# Reading a nanobody's interface, mutant by mutant

The surface covered by this binder is a patch of helix and adjoining loop, where leucine side chains lie next to positively charged ones. It belongs to a transcriptional regulator from Oxalobacteraceae, possibly a single domain of the protein. The binder is a nanobody with three variable loops, CDR1, CDR2 and CDR3. Every structure and effect here comes from computer predictions, and none is measured.

Target sequence: MYSYKFDFKLPRMETSIEKACRLLGGQTELADKVGVTPQAVQQWVARKSAPAERCLAIEDATGGAVSRFDLRPDIYGQPA

Starting binder sequence: QVQLQESGGGLVQAGGSLRLTCALSERIPSDGFVGWFRQPPGKEREFVASLLWGGNLRHYTDSVKGRFTISRDNAENTLYLQMNSLKTEDTAVYYCAATDYGSGLRESEYVYWGQGTQVTVSS

Co-folded model of the target and the binder:
Amino acid sequence: MYSYKFDFKLPRMETSIEKACRLLGGQTELADKVGVTPQAVQQWVARKSAPAERCLAIEDATGGAVSRFDLRPDIYGQPA
Amino acid sequence: QVQLQESGGGLVQAGGSLRLTCALSERIPSDGFVGWFRQPPGKEREFVASLLWGGNLRHYTDSVKGRFTISRDNAENTLYLQMNSLKTEDTAVYYCAATDYGSGLRESEYVYWGQGTQVTVSS
């Protein structure tokens, strides 16, 4: 992970699952909030995709800052 | 560039309440955190609470959960810390601080700092 503000405008963008991890303080912290292992979160980060059944828990854990629409637009579509 | 000014500190008996206020001179980005740190006498400064400025995400250190509430007023550009059920170990200088980026959990992420306000909890 890059340091504070370093890559805000770089071509590699932060994925929604990476943002969720960052906002909660890391992969372990997201894992604890959602009730999964840190290894499961690590896999989500590597795949750049969260399982559909975890999206609402992730949304809730981040206070809505990372929504189910951000995590799985292929399932939930665009918000209204 | 943002200037932070704390107020509301003072002397209070254990079990009492205080509300700290932090006035912010400029808008905080929606992805930024604003929070409270405290430095007890003779100890290192420690994290108390933070909130994501553009949402409902809040973080608290374990020792204050259920007793302290962080909140904001967007119209007044102000951060609050409501401190209930105060204990003598809550005695510290309380600092308001802000990030432009990060998780809001680590002191090193905080770039802008207030001068601090003293909270003293007597037994």
């Amino acid at each position: 992970m890059y340091s504070y503000k370093f890559d805000f405008k770089l071509p590699r963008m932060e994925t929604s699952i990476e943002k969720a991890c960052r906002l909660l303080g890391g992969q372990t912290e997201l894992a604890d909030k959602v009730g999964v292992t840190p290894q499961a979160v690590q896999q989500w980060v590597a795949r750049k995709s969260a399982p559909a059944e975890r999206c609402l828990a992730i949304e809730d854990a981040t206070g809505g800052a990372v929504s189910r629409f951000d995590l799985r637009p292929d399932i939930y579509g665009q918000p209204a | 560039q943002v200037q932070l000014q704390e107020s509301g500190g003072g002397l209070v008996q254990a079990g009492g309440s205080l509300r700290l206020t932090c006035a912010l001179s400029e808008r905080i980005p929606s992805d930024g955190f604003v929070g409270w740190f405290r430095q007890p006498p003779g100890k290192e400064r420690e994290f108390v609470a933070s909130l994501l400025w553009g949402g409902n995400l809040r973080h608290y250190t374990d020792s204050v959960k259920g007793r302290f509430t962080i909140s904001r007023d967007n119209a007044e550009n102000t951060l609050y810390l409501q401190m209930n059920s105060l204990k003598t170990e809550d005695t510290a200088v309380y600092y308001c601080a802000a990030t432009d980026y990060g998780s809001g959990l680590r002191e090193s992420e905080y770039v802008y700092w207030g001068q601090g306000t003293q909270v003293t909890v007597s037994s």

Residues are numbered sequentially along each chain, not by an antibody numbering scheme.

On the target, one helix presents Lys19, Arg22, Leu23 and Leu24, followed by Gly25 in a loop. Nearby, helical Ala61 and Thr62 lead into a loop of Gly63, Gly64 and Ala65. At the outset, the binder's Phe33, Leu52, Leu57 and His59 gather around the two target leucines, while its Asp31, Tyr101 and Gly102 meet Arg22.

Each mutant is made from the running best, initially the starting binder, and compared with it. All mutations are in the binder.

## CDR2, facing Leu23 and the Gly63 loop

What does Leu52→Tyr do to target engagement?

Prediction: Probably stronger engagement. In CDR2, Leu52 rests against the target's Leu23. Tyrosine keeps that contact, extends it to Ala65 and forms a hydrogen bond with the target's Lys19. An aromatic ring tipped with a hydroxyl seems well suited to a spot where a nonpolar patch borders a charged group. This mutant becomes the running best.

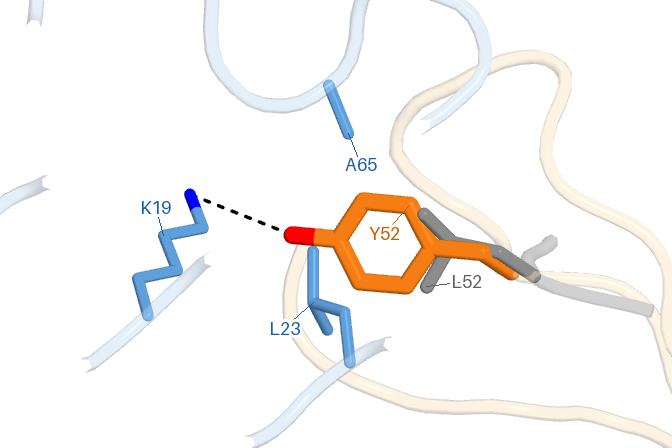
Leu52→Tyr beside Lys19, Leu23 and Ala65, with the old side chain in gray, the new one in orange and the target's residues in blue. These views use one predicted model apiece and draw its polar contacts as dashes; some don't hold up in repeat predictions, and the text doesn't count them.

How does binding shift, if at all, with Asn56→Asp?

Prediction: It doesn't shift appreciably. Asn56 in CDR2 only grazes the target's Gly63, and aspartate does the same. The two side chains are similar in shape, and the added negative charge finds no partner on the target. The running best keeps asparagine.

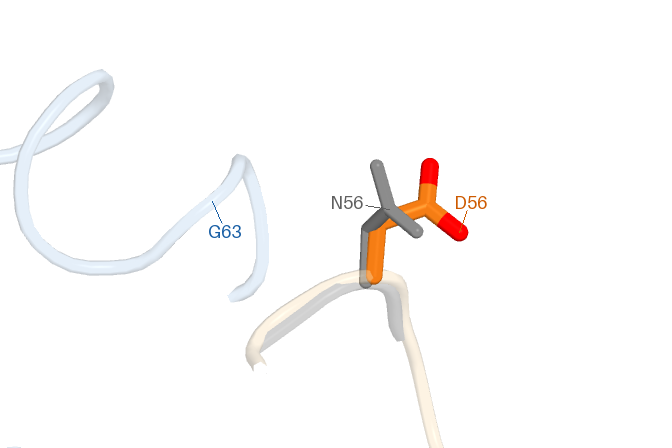
Asn56→Asp near the target's Gly63.

Can Leu57→Phe be regarded as beneficial for engagement?

Prediction: No, it is detrimental. In the running best, Leu57 of CDR2 lies against the target's Leu23, Leu24 and Thr62. Phenylalanine touches the same residues, so the contacts alone do not explain the decline. A rigid, flat ring may fit this spot less comfortably than a branched side chain. Leucine stays.

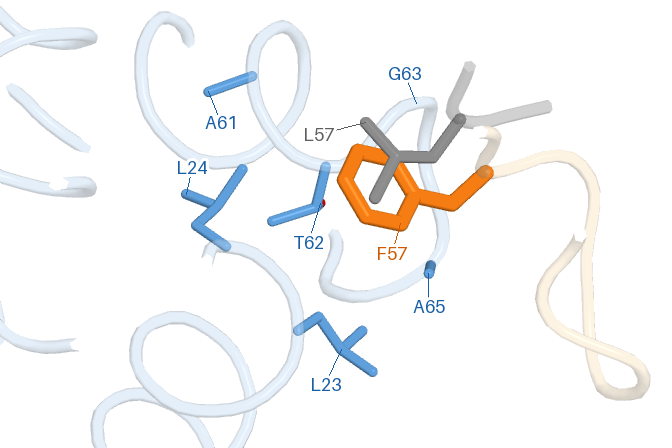
Leu57→Phe among the target's Leu23, Leu24, Ala61, Thr62, Gly63 and Ala65.

## Around the helix bearing Arg22

Is binding impaired by His59→Tyr/Tyr101→Asp?

Prediction: Yes, severely impaired. His59 in CDR2 hydrogen-bonds to the backbone of the target's Leu23 and sits against Leu24. Tyr101 in CDR3 lies along the target's Arg22 and hydrogen-bonds to both it and Glu14. With both replaced, the binder has no reliable modelled placement, so its new contacts are unknown. This mutant alone cannot tell us which mutation costs more, and neither is kept.

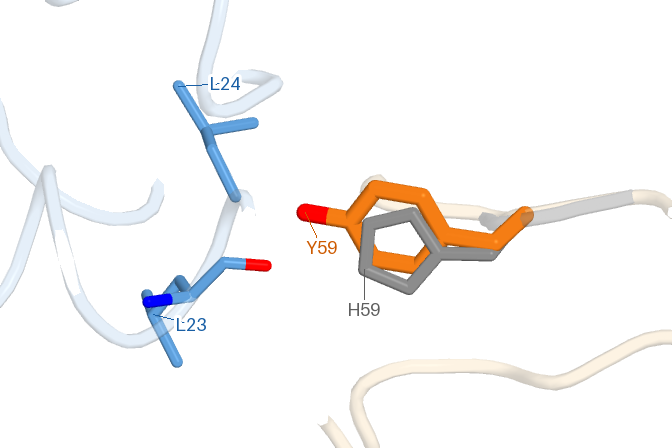
His59→Tyr near the target's Leu23 and Leu24, with the mutant laid onto the earlier design's pose.

Does Gly102→Arg disrupt the binder's association with the target?

Prediction: Yes, association is badly disrupted. Gly102 in CDR3 uses its backbone to hydrogen-bond with the target's Arg22. With arginine here, no dependable arrangement of the complex emerges. Glycine allows a close approach and backbone angles that other residues resist, and either could matter. Placing a positive charge near Arg22 might add to the trouble. Glycine remains.

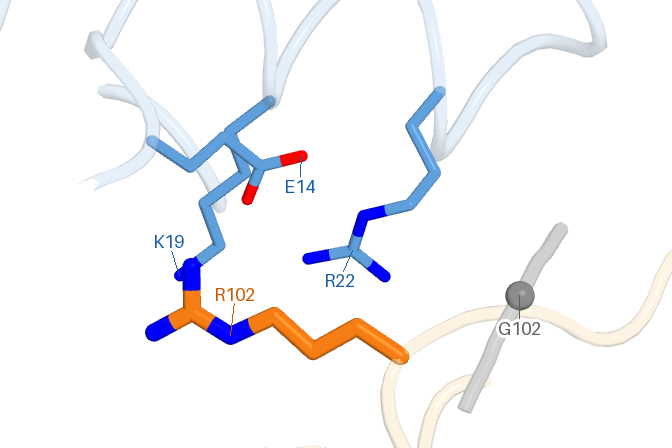
Gly102→Arg laid onto the earlier design's pose, with the target's Glu14, Lys19 and Arg22.

What does Ser103→His do to target engagement?

Prediction: Probably weaker engagement. Ser103 in CDR3 brushes the target's Arg22, Leu23 and Gly25. Histidine presses more fully against Leu23 and Gly25, so the drop is not explained by lost packing. Its ring may crowd the end of the helix, a reminder that more contact need not mean a better fit. Serine is retained.

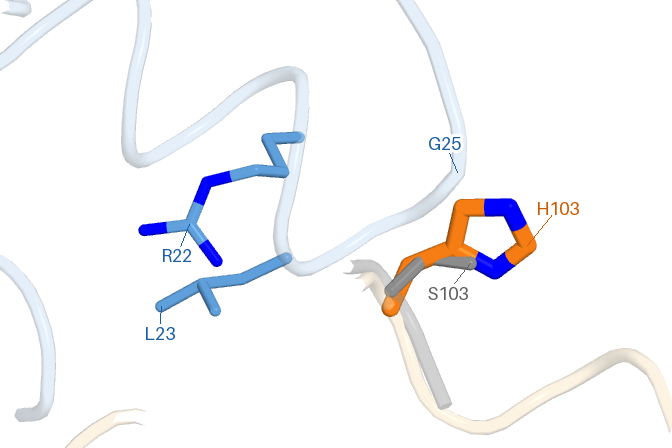
Ser103→His beside the target's Arg22, Leu23 and Gly25.

How does binding shift, if at all, with Gly102→His?

Prediction: It shifts sharply downward. As with arginine, the complex cannot be modelled with confidence, and the backbone hydrogen bond to the target's Arg22 can no longer be established. Histidine is mostly uncharged, so charge repulsion is an unlikely common cause. Limited room or a need for glycine's flexibility fits both mutants better. The running best is unchanged.

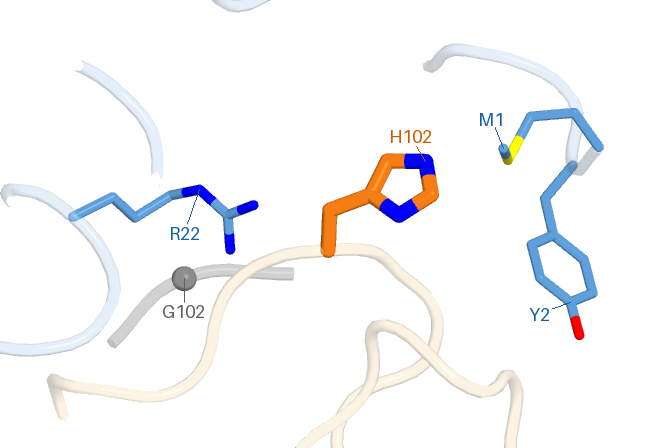
Gly102→His laid onto the earlier design's pose, with the target's Met1, Tyr2 and Arg22.

Can Asp31→Trp/Asp100→Glu be regarded as beneficial for engagement?

Prediction: No, it is highly detrimental. Asp31 in CDR1 forms a salt bridge with the target's Arg22, though it also lies near the like-charged Glu14. Asp100 in CDR3 only skims the target's Lys5. The position of the mutant on the target is too uncertain to read contacts from. Trading a salt bridge for a bulky neutral ring is a plausible cause, but the two mutations are not tested separately. Both are dropped.

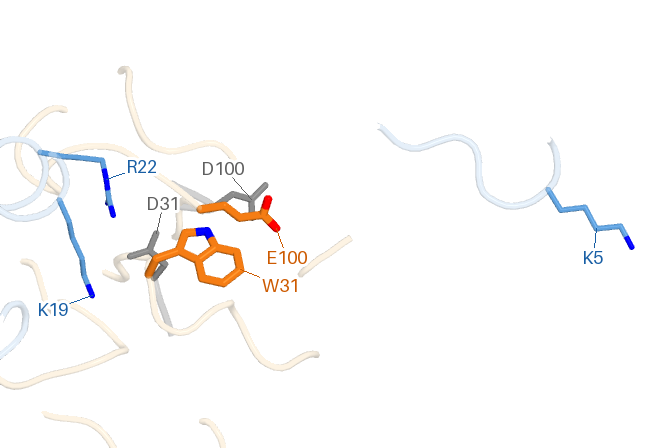
Asp31→Trp/Asp100→Glu with the target's Lys5, Lys19 and Arg22.

Is binding impaired by Tyr101→Asp on its own?

Prediction: Yes, impaired. Tyrosine's packing on the target's Arg22 and its hydrogen bonds to Arg22 and Glu14 disappear, and aspartate makes no lasting contact in their place. An acid might look like a natural partner for arginine, but this one is probably too short, and Glu14 may repel it. The loss is smaller than with His59→Tyr/Tyr101→Asp, suggesting that replacing His59 adds harm in that pair. Tyr101 stays.

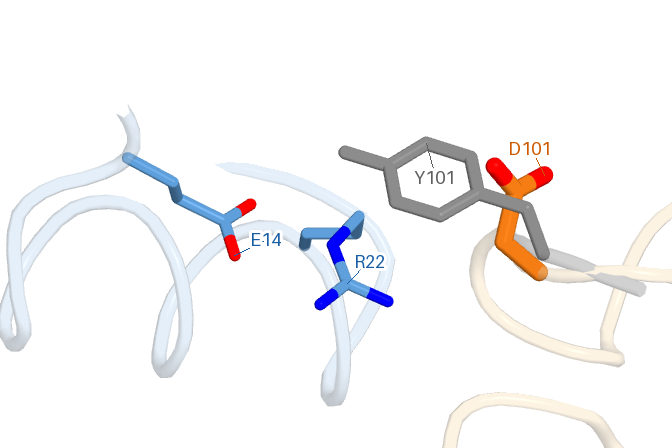
Tyr101→Asp near the target's Glu14 and Arg22.

## The loops around Leu23 and Ala65

Does Phe33→Trp/Asp100→Thr disrupt association with the target?

Prediction: No, association is promoted. Phe33 in CDR1 sits against the target's Leu23, and so does tryptophan, whose larger ring may cover the leucine more completely. Threonine at position 100 gives up aspartate's faint contact with the target's Lys5 and gains no persistent replacement. It is tempting to credit the tryptophan, but no mutant isolates it. Both mutations enter the running best.

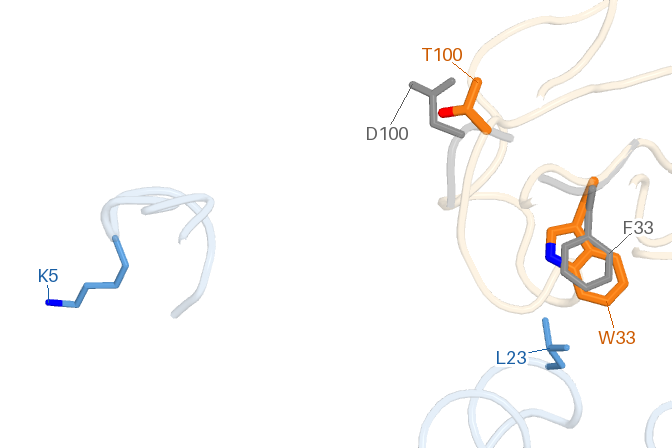
Phe33→Trp/Asp100→Thr with the target's Lys5 and Leu23.

What does Gly55→Ala do to target engagement?

Prediction: Probably stronger engagement. Gly55 in CDR2 has no consistent contact with the target, whereas alanine's methyl group settles against the target's Ala65. Next door, the binder's Asn56 gains a backbone-to-backbone hydrogen bond with the target's Gly63. Elsewhere, binder Asp31 is no longer close to target Glu14, and binder Leu57 loses its contact with target Leu24. The methyl may both fill a small gap and steady the loop. Ala55 is carried forward.

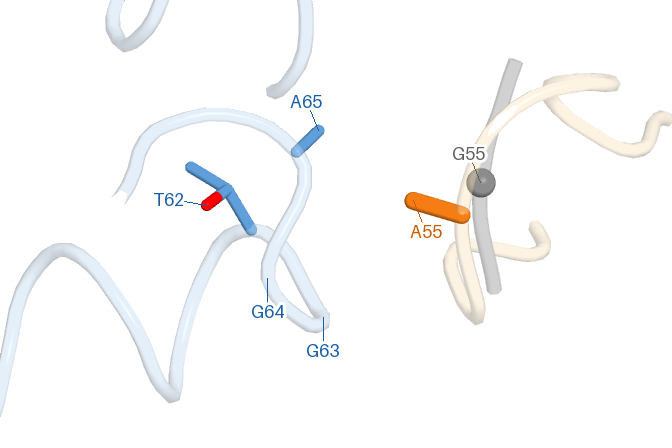
Gly55→Ala beside the target's Thr62, Gly63, Gly64 and Ala65.

How does binding shift, if at all, with Asn56→Tyr/Gly102→Asp?

Prediction: It shifts steeply downward. Tyrosine at position 56 loses the backbone hydrogen bond to the target's Gly63 and only lightly touches it and Thr62. Aspartate at position 102 keeps the backbone bond to the target's Arg22 and adds a salt bridge with Lys9, but the binder moves on the target. That would fit a position with little tolerance for side chains, although Tyr56 may share the blame. A new salt bridge does not guarantee a better complex, and neither mutation is adopted.

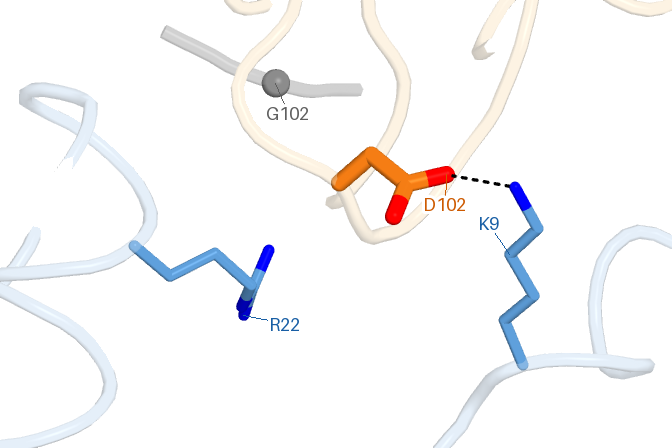
Gly102→Asp with the target's Lys9 and Arg22.

## Position 106 in CDR3 and the CDR2 turn

Can Arg106→Pro be regarded as beneficial for engagement?

Prediction: No, it is inconsequential. Neither arginine nor proline at this CDR3 position stays in contact with the target. Proline removes a charge and restricts the backbone, which this part of the loop apparently tolerates. The running best keeps Arg106.

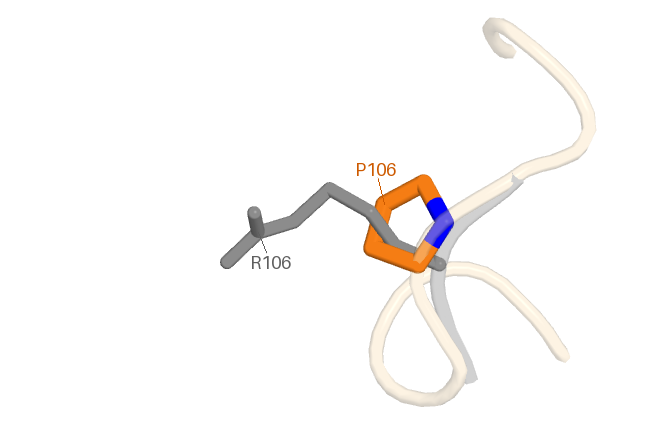
Arg106→Pro, with no target residue close enough to be drawn.

Is binding impaired by Asn56→Asp, now that Ala55 is its neighbor?

Prediction: No, it's preserved. The backbone hydrogen bond between Asn56 and the target's Gly63 gives way to a glancing contact, with little overall effect. That bond therefore seems unlikely to be the main benefit of Ala55. Asparagine stays.

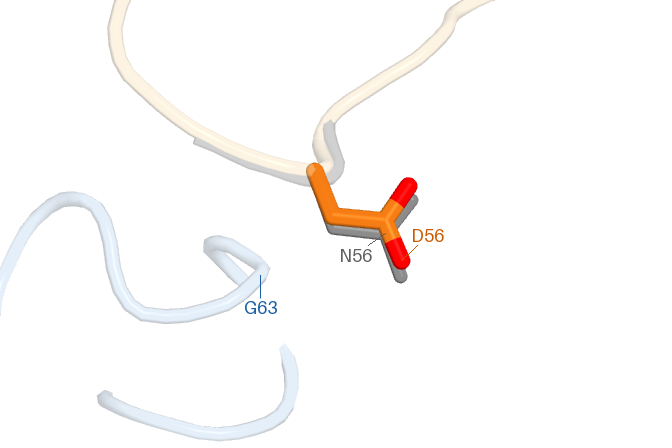
Asn56→Asp next to the target's Gly63, in the binder carrying Ala55.

Does Asn56→Asp/Arg106→Pro disrupt association with the target?

Prediction: No, association is essentially unaffected. Asp56 again trades the hydrogen bond with the target's Gly63 for a light touch, and Pro106, like the arginine, has no regular target partner. Two individually neutral mutations remain neutral together, and the running best stands.

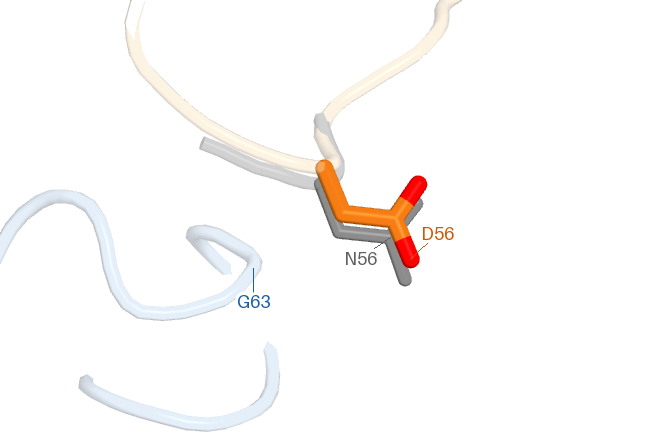
Asn56→Asp from the double mutant, near the target's Gly63.

What does Ala55→Gly/Asn56→Asp do to target engagement?

Prediction: Probably weaker engagement. Glycine gives up the packing against the target's Ala65, and Asp56 lacks the hydrogen bond to Gly63. The binder's Asp31 also returns to the vicinity of the target's like-charged Glu14. Since Asn56→Asp alone makes little difference to this same running best, removing the alanine is the likely cause. This mutant is set aside.

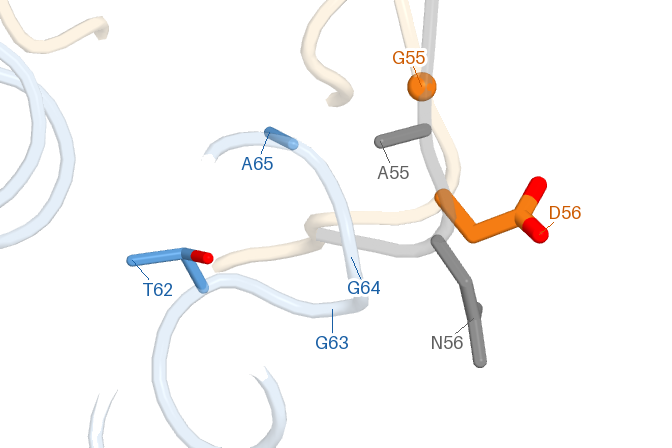
Ala55→Gly/Asn56→Asp beside the target's Thr62, Gly63, Gly64 and Ala65.

## The whole interface

The best design overall carries Phe33→Trp/Leu52→Tyr/Gly55→Ala/Asp100→Thr. Its predicted binding is far better than that of the starting binder, though confidence in the modelled interface is only moderate.

Final binder sequence: QVQLQESGGGLVQAGGSLRLTCALSERIPSDGWVGWFRQPPGKEREFVASLYWGANLRHYTDSVKGRFTISRDNAENTLYLQMNSLKTEDTAVYYCAATTYGSGLRESEYVYWGQGTQVTVSS

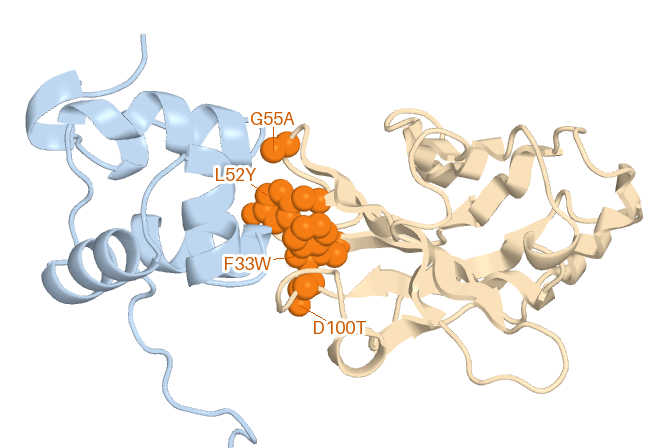
The final complex, with the target in pale blue, the binder in pale orange and the side chains that differ from the start as orange spheres.

The predictions favor a close-fitting nonpolar cover over the target's Leu23. The binder supplies it with an aromatic residue at 33 (tryptophan, tested only alongside Thr100), leucine at 57 and tyrosine at 52, which also reaches Lys19 and Ala65. Alanine at 55 adds a small contact with Ala65, and histidine at 59 meets Leu24 and the backbone of Leu23.

Around the target's Arg22, they favor keeping the binder's Asp31 for its salt bridge and Gly102 for its backbone hydrogen bond. Tyrosine is preferred to aspartate at 101, although it is not among the final model's main contacts. Position 106 accepts proline and position 56 accepts aspartate, without a gain. The changes to avoid, on these predictions, are a side chain at 102, phenylalanine at 57, histidine at 103 and a return to glycine at 55.